Side-chain replacements in a minibinder against isopentenyl-diphosphate delta-isomerase

This site on isopentenyl-diphosphate delta-isomerase posed an awkward chemical problem. Much of it was loop, with small nonpolar surfaces from proline, alanine and isoleucine set among exposed peptide groups, carboxylates and histidines. A binder had to cover those surfaces while making up for the water it displaced from their polar neighbours.

The target sequence was: MIEENVILVNEKDEQIGLMPKLEAHEKAVLHRAFSVFILNDKNEIMLQQRAHHKYHSPLLWTNTCCSHQREGETNVEAGSRRLFEEMGFKAELKELFHFIYKAPFDNGLTEHELDHVMIGYYNDAPAINPEEVEDWKWMKIEDVKADIEKQPEIYTVWFKIIFDEFDHYLEDHKL

The starting binder, 64 residues long, was: DEKIEEILEDLREDIRMIKKLKRHIRDSGSPEPKEIYKEYLEKYKRKFKENYKKLMEELAKNDR

Here is the predicted structure of the unmutated complex.
């Protein structure tokens, strides 16, 4: 089986190496990642529900897509690639900010990521990849905030962290 | 036996995917997503047929 590598980085987002994805999460090594948030003209976020057979966090809800850059990809290239692969459409992506977080999430696995957060706009239904995505929905930002408070267990560990950062960024910049 | 159980698990997954795709086709309001779901539906119908054939072949071995 071919295992995908993640890009190891220092706190300045400089590449310092490569490591297999599973090993990086087992050792909690800081690596580059991205998160895409797609909004429509009603200020709703497109959420995805992870597929049933995903190894970790199956059936949990998260942002439009998130993953890891391949060596040589820009953040926008990586986001656009995965957005198309998982949700079946293309949208112009713009990076808003990045931040570092560390959070355990599965039996012995930890996210330790320098996460590049990107925004894009799309008003139609996605064509989800049913092998990677179980379902999708539009949800107003305020409703996401309320639902995370009410039933945090249906959302991925990383979404709860990343969404909070994203929401604060939008409030601070009047987006 | 273990081989039969693996084939049964594959069949259960094929059926689950077929049901999920039929739901998405029914619920889609847009033709482009619907056509994509139909392509996947045909893929999983073929996988089901292949796995069913494997099951019947394996059961035939156990008849002896």
């Amino acid at each position: 089986m071919i295992e995908e590598n993640v890009i190891l980085v220092n706190e300045k987002d400089e590449q310092i190496g490569l490591m297999p994805k599973l090993e990086a999460h087992e050792k909690a090594v800081l690596h580059r990642a991205f998160s895409v948030f797609i909004l429509n003209d009603k200020n709703e976020i497109m959420l995805q529900q992870r597929a049933h057979h995903k190894y970790h966090s199956p059936l949990l809800w998260t942002n439009t897509c998130c993953s890891h850059q391949r060596e040589g990809e820009t953040n926008v290239e990586a986001g656009s690639r995965r957005l198309f692969e998982e949700m079946g459409f293309k949208a112009e992506l713009k990076e808003l900010f990045h931040f570092i977080y560390k959070a355990p999430f599965d039996n012995g696995l930890t996210e330790h990521e320098l996460d590049h957060v990107m925004i894009g706009y799309y008003n139609d239904a996605p064509a989800i990849n049913p092998e990677e995505v179980e379902d999708w929905k539009w949800m107003k930002i305020e409703d996401v905030k309320a639902d995370i408070e009410k039933q945090p267990e249906i959302y991925t560990v990383w979404f709860k962290i990343i969404f909070d950062e994203f929401d604060h960024y939008l409030e601070d910049h009047k987006l | 036996d273990e081989k039969i159980e693996e084939i049964l698990e594959d069949l259960r997954e094929d059926i689950r995917m077929i049901k999920k795709l039929k739901r998405h086709i029914r619920d889609s309001g847009s033709p482009e997503p619907k056509e994509i779901y139909k392509e996947y539906l045909e893929k999983y119908k073929r996988k089901f047929k292949e796995n069913y054939k494997k099951l019947m072949e394996e059961l035939a071995k156990n008849d002896r």

Every structure here, and every gain, loss or tie, was computed rather than measured.

The binder met the target with two helices. On helix 1, Glu13 and Arg16 reached target His53 and His52, respectively, while Met17, Lys20 and Leu21 gathered around target Pro130, and Arg23 and His24 faced the strand carrying target Asp135. Helix 2 followed the target loop from Pro126 to Glu131. Each step made one replacement in the parent sequence, meaning the best design up to that point, and was judged against it.

For the P33L variant, the predicted strength of binding shrank. Binder Pro33, early in helix 2, had rested against target Pro126 and Ala127, and with leucine the complex could not be modelled reliably. The compact ring may fit this end of the loop better than a longer, branched side chain.

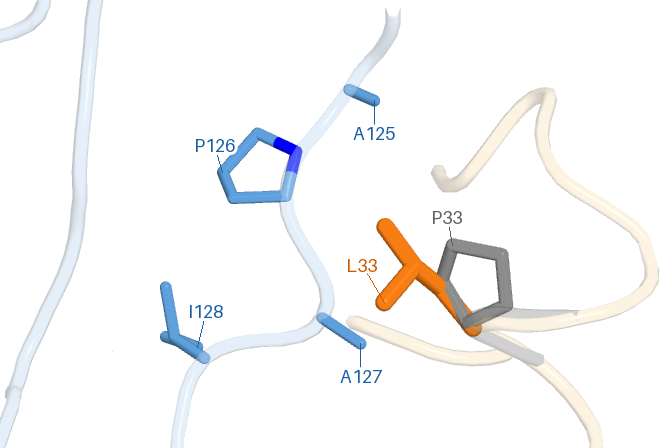
P33L laid onto the parent pose near target Pro126 and Ala127, with the old side chain gray, the new one orange and target residues blue. Throughout, dashed lines are the polar contacts of just the one model drawn; the text follows the consensus of the predictions, so the two can differ.

The prediction for M17N was that binding went down. Binder Met17 had lain across target Pro130 and Glu131 from helix 1, whereas the asparagine variant found no dependable placement. A short, polar amide was probably a poor substitute for a flexible nonpolar chain against a proline ring.

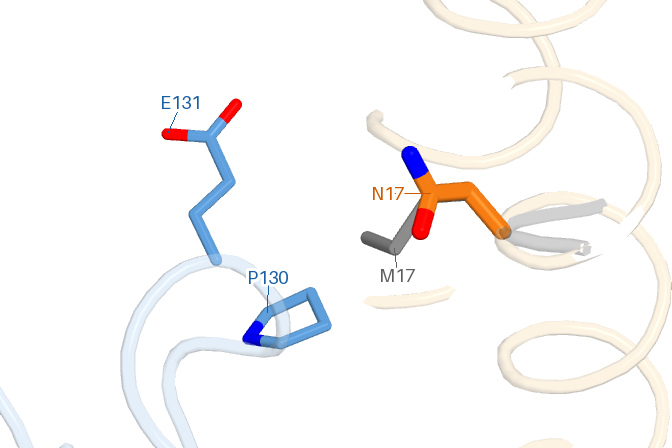
M17N laid onto the parent pose beside target Pro130 and Glu131.

Y44Q was expected to weaken binding. On helix 2, binder Tyr44 had both pressed against target Glu131 and hydrogen-bonded to it. Glutamine can also donate a hydrogen bond, but it left the binding geometry uncertain, which suggested that the reach or rigidity of the phenol mattered.

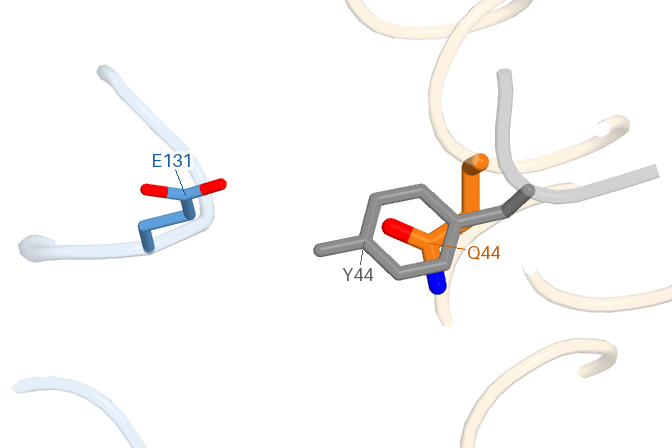
Y44Q next to target Glu131.

I36H was computed to be an improvement. Binder Ile36, on helix 2, had simply leaned on target Ala127. Histidine kept that contact and added hydrogen bonding to the backbone of target Ala127 and Ile128. Loops often leave peptide groups available, and an imidazole can pair with them as a hydrocarbon cannot, which likely explained the gain. I36H entered the parent sequence.

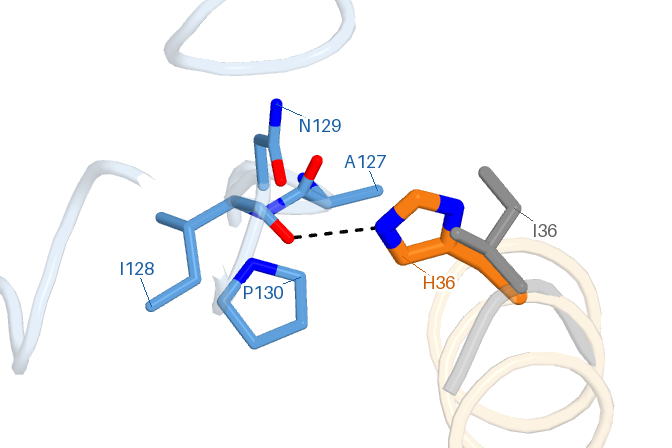
I36H against the target loop from Ala127 to Pro130.

With E13N, the modelled strength of binding fell. Binder Glu13 had touched and hydrogen-bonded to target His53, but the shorter, neutral asparagine held no lasting contact, perhaps for lack of reach. On the other helix, binder Pro33 also lost its packing against target Ala127. Glutamate stayed.

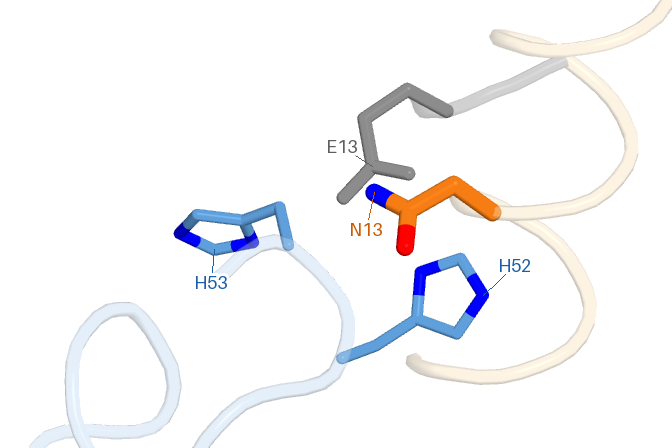
E13N near target His52 and His53.

The call for R16N was that predicted binding dropped sharply. In this parent, binder Arg16 lay against target His52, without the salt bridge to target Glu134 seen in the starting model. Asparagine gave no trustworthy arrangement of the complex. The loss of a long side chain able to cover the histidine ring was a plausible cause.

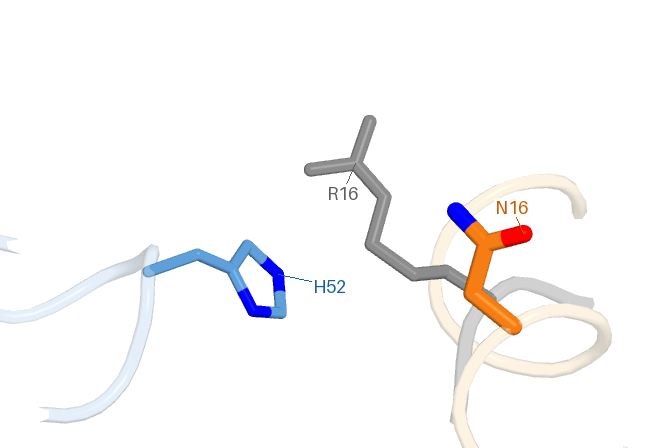
R16N beside target His52.

Y44H was predicted to weaken binding greatly. Binder Tyr44 had still been bonded to and resting on target Glu131, and with histidine the binder could not be placed with any assurance. Taken with the glutamine result, this implied that neither a hydrogen-bond donor nor a small aromatic ring sufficed, and that tyrosine held its hydroxyl at a useful distance.

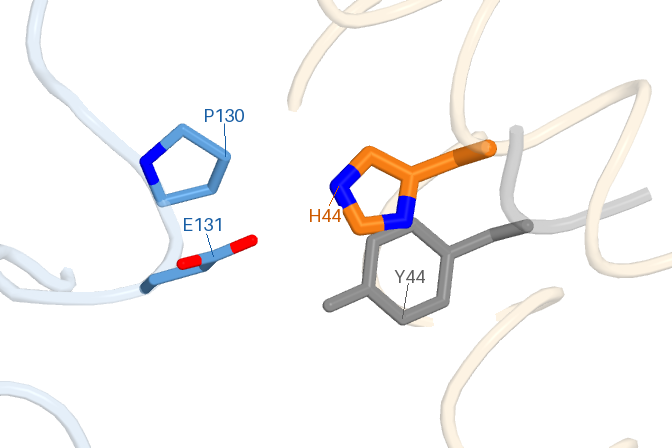
Y44H with target Pro130 and Glu131.

H24Y came out of the calculation as an impairment. Binder His24, on helix 1, had packed against target Ile128 and Asp135 and hydrogen-bonded to the backbone of target Glu134. Tyrosine preserved the Ile128 and backbone contacts but no longer touched Asp135, and the salt bridge from binder Arg23 to that aspartate disappeared too. The larger ring may have disturbed its neighbour.

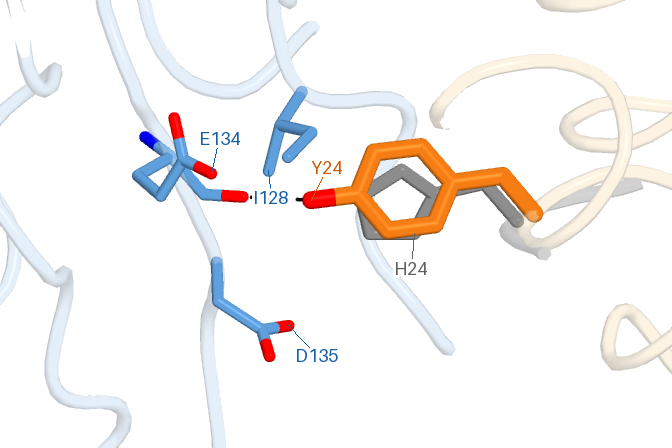
H24Y among target Ile128, Glu134 and Asp135.

For the Y37W variant, the computed strength of binding shrank drastically. From helix 2, binder Tyr37 had covered target Ala127 and Ile128 while hydrogen-bonding to the backbone of Pro126 and Ile128. No convincing complex emerged with tryptophan. An indole is wider than a phenol and carries its donor elsewhere, so it probably could not reproduce that fit.

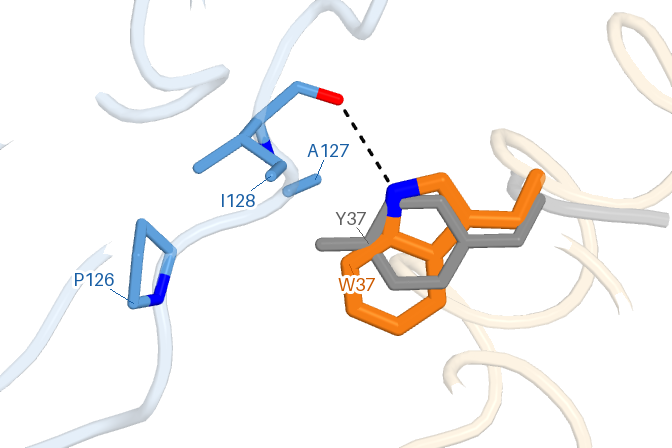
Y37W alongside target Pro126, Ala127 and Ile128.

For R23H, the prediction was that binding declined. Binder Arg23 had formed a salt bridge with target Asp135, whereas histidine, shorter and mostly uncharged at neutral pH, made no persistent contact. Binder Pro33 and Tyr37 also came away from target Ala127, so this ion pair on helix 1 may have helped to seat helix 2.

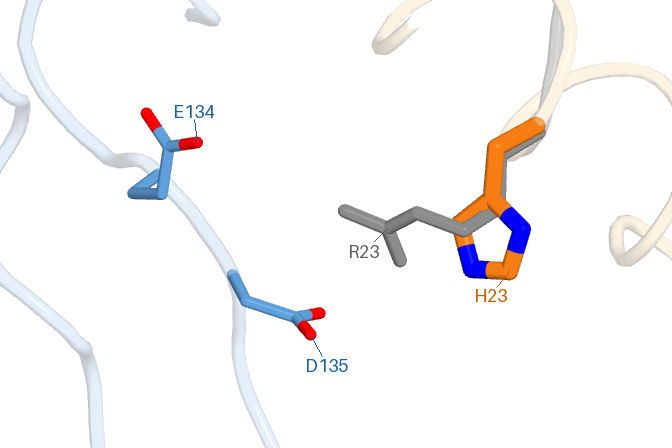
R23H near target Glu134 and Asp135.

R16D was expected to make binding weaker. Where binder Arg16 had rested on target His52, aspartate only grazed it, again suggesting that a short side chain covered too little. The penalty was smaller than with asparagine, despite a negative charge introduced at an acidic site, and the contacts did not explain that order.

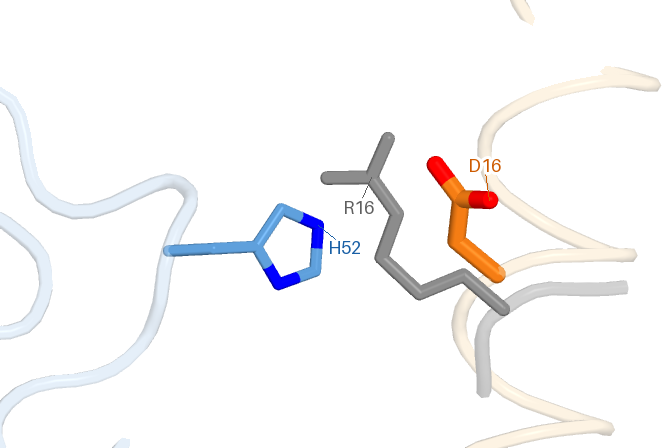
R16D beside target His52.

P31K was modelled as a wash. Binder position 31, near the beginning of helix 2, had no regular contact with the target as either proline or lysine. A positive charge with no partner apparently offered nothing, and the parent sequence kept its proline.

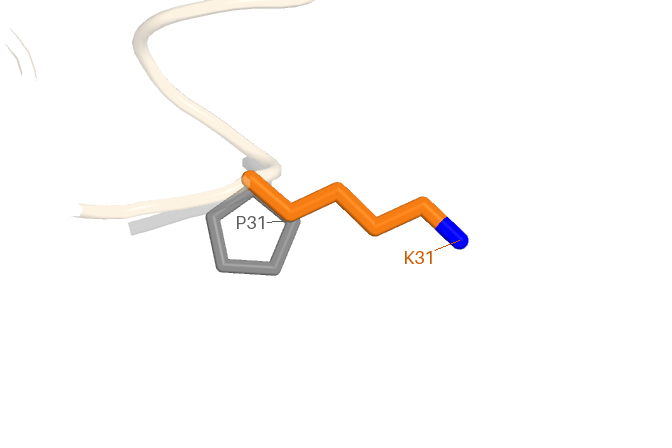
P31K, with no target residue close enough to be drawn.

With S28T, the predicted strength of binding grew. Neither serine nor threonine at this binder loop position engaged the target in a sustained way, but binder Pro33 regained the packing against target Pro126 that it had shown at the start. The branched threonine might have restrained the loop and settled the adjoining helix, although the contacts did not establish a mechanism. S28T was carried forward with I36H.

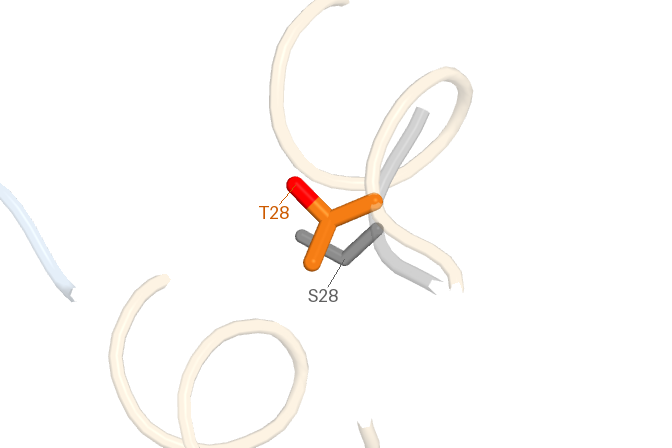
S28T, with no target residue near enough to appear.

The call for H24N was a steep fall in computed binding. Binder His24 had been making its contacts with target Ile128, Asp135 and the Glu134 backbone, and asparagine left the docking unresolved. An amide can mimic some of the hydrogen bonding of histidine but offers less surface, so I suspected that packing was what had gone missing.

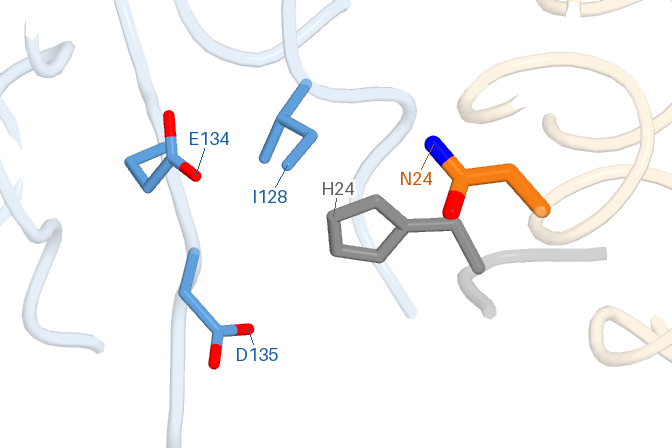
H24N with target Ile128, Glu134 and Asp135.

R16Q was predicted to weaken binding severely. In the parent sequence that now carried Thr28, binder Arg16 both lay on target His52 and formed a salt bridge with target Glu134. The glutamine variant had no well-defined position on the target. Being longer than asparagine was evidently not enough for an amide to stand in for the broad, flat guanidinium.

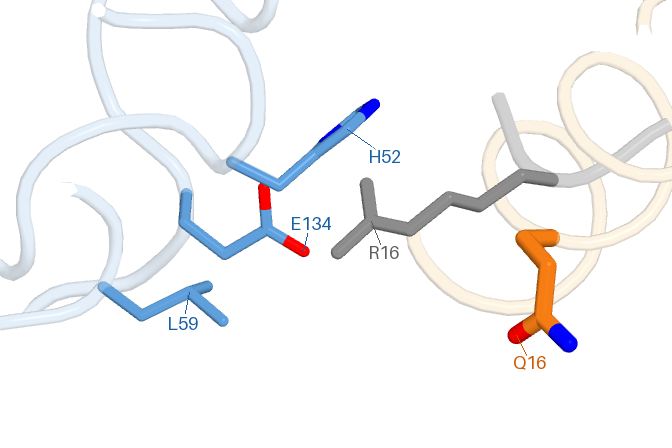
R16Q near target His52, Leu59 and Glu134.

H24L amounted to a tie in predicted binding. Leucine at binder position 24 kept the packing on target Ile128 while giving up the Asp135 contact and the hydrogen bond to the Glu134 backbone. That bond therefore looked dispensable, or at least exchangeable for nonpolar contact. A reading that also fitted tyrosine and asparagine was that this position needed to cover Ile128 without upsetting binder Arg23. His24 was retained.

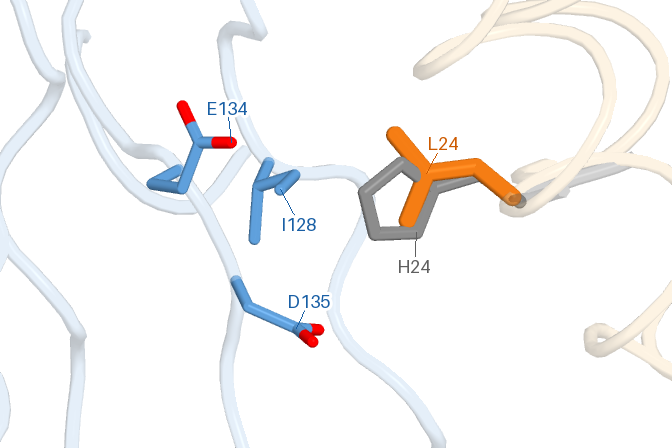
H24L beside target Ile128, Glu134 and Asp135.

For the R16Y variant, the modelled strength of binding rose. Binder Tyr16 maintained the contact with target His52 and exchanged the salt bridge to target Glu134 for a hydrogen bond and packing against that same glutamate. Positive charge was thus not required. Arginine and tyrosine both offer a broad, flat surface and a far-reaching donor, a combination missing from asparagine, aspartate and glutamine, and that probably accounted for the preference. R16Y was kept.

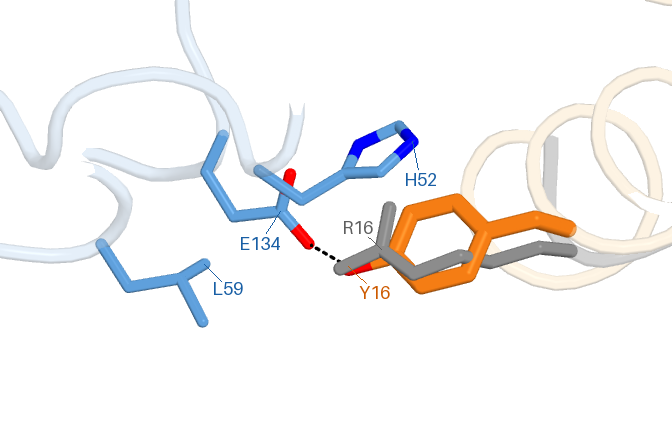
R16Y among target His52, Leu59 and Glu134.

The best design of the series was R16Y/S28T/I36H, which ranked far above the start in predicted binding and had a confidently modelled interface. In that model, binder Glu13 hydrogen-bonded to target His52 in place of His53, and binder Tyr40 had a hydrogen bond to target Asn129.

Its sequence was: DEKIEEILEDLREDIYMIKKLKRHIRDTGSPEPKEHYKEYLEKYKRKFKENYKKLMEELAKNDR

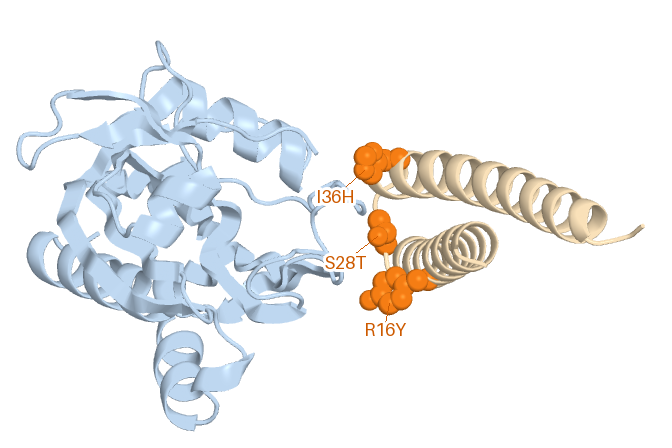
The whole final complex, with the target pale blue, the binder pale orange and the R16Y/S28T/I36H side chains as orange spheres.

Overall, the predictions favored side chains that combined packing with well-placed hydrogen bonding. On binder helix 1, that meant tyrosine ahead of arginine at position 16, facing target His52 and Glu134, and glutamate at 13 to reach the target histidines. They also favored methionine at 17 over target Pro130, arginine at 23 opposite target Asp135, and a medium-sized histidine or leucine at 24 against target Ile128. On helix 2, the preference was for compact proline at 33, histidine at 36 and tyrosine at 37 to bond with the backbone of the target loop, and tyrosine at 44 for target Glu131. Threonine at binder loop position 28 seemed to help indirectly.

Binder Lys20, Leu21, Tyr40 and Lys43 completed the interface around target Pro130 and Glu131, with Lys20 pairing with target Glu134 and Lys43 with Glu131, but none was varied, so their preferences remained untested. What the predictions argued against was putting shorter polar side chains at binder positions 13, 16, 17, 23, 24 and 44, or bulkier ones at 24, 33 and 37, even when the replacement looked chemically conservative.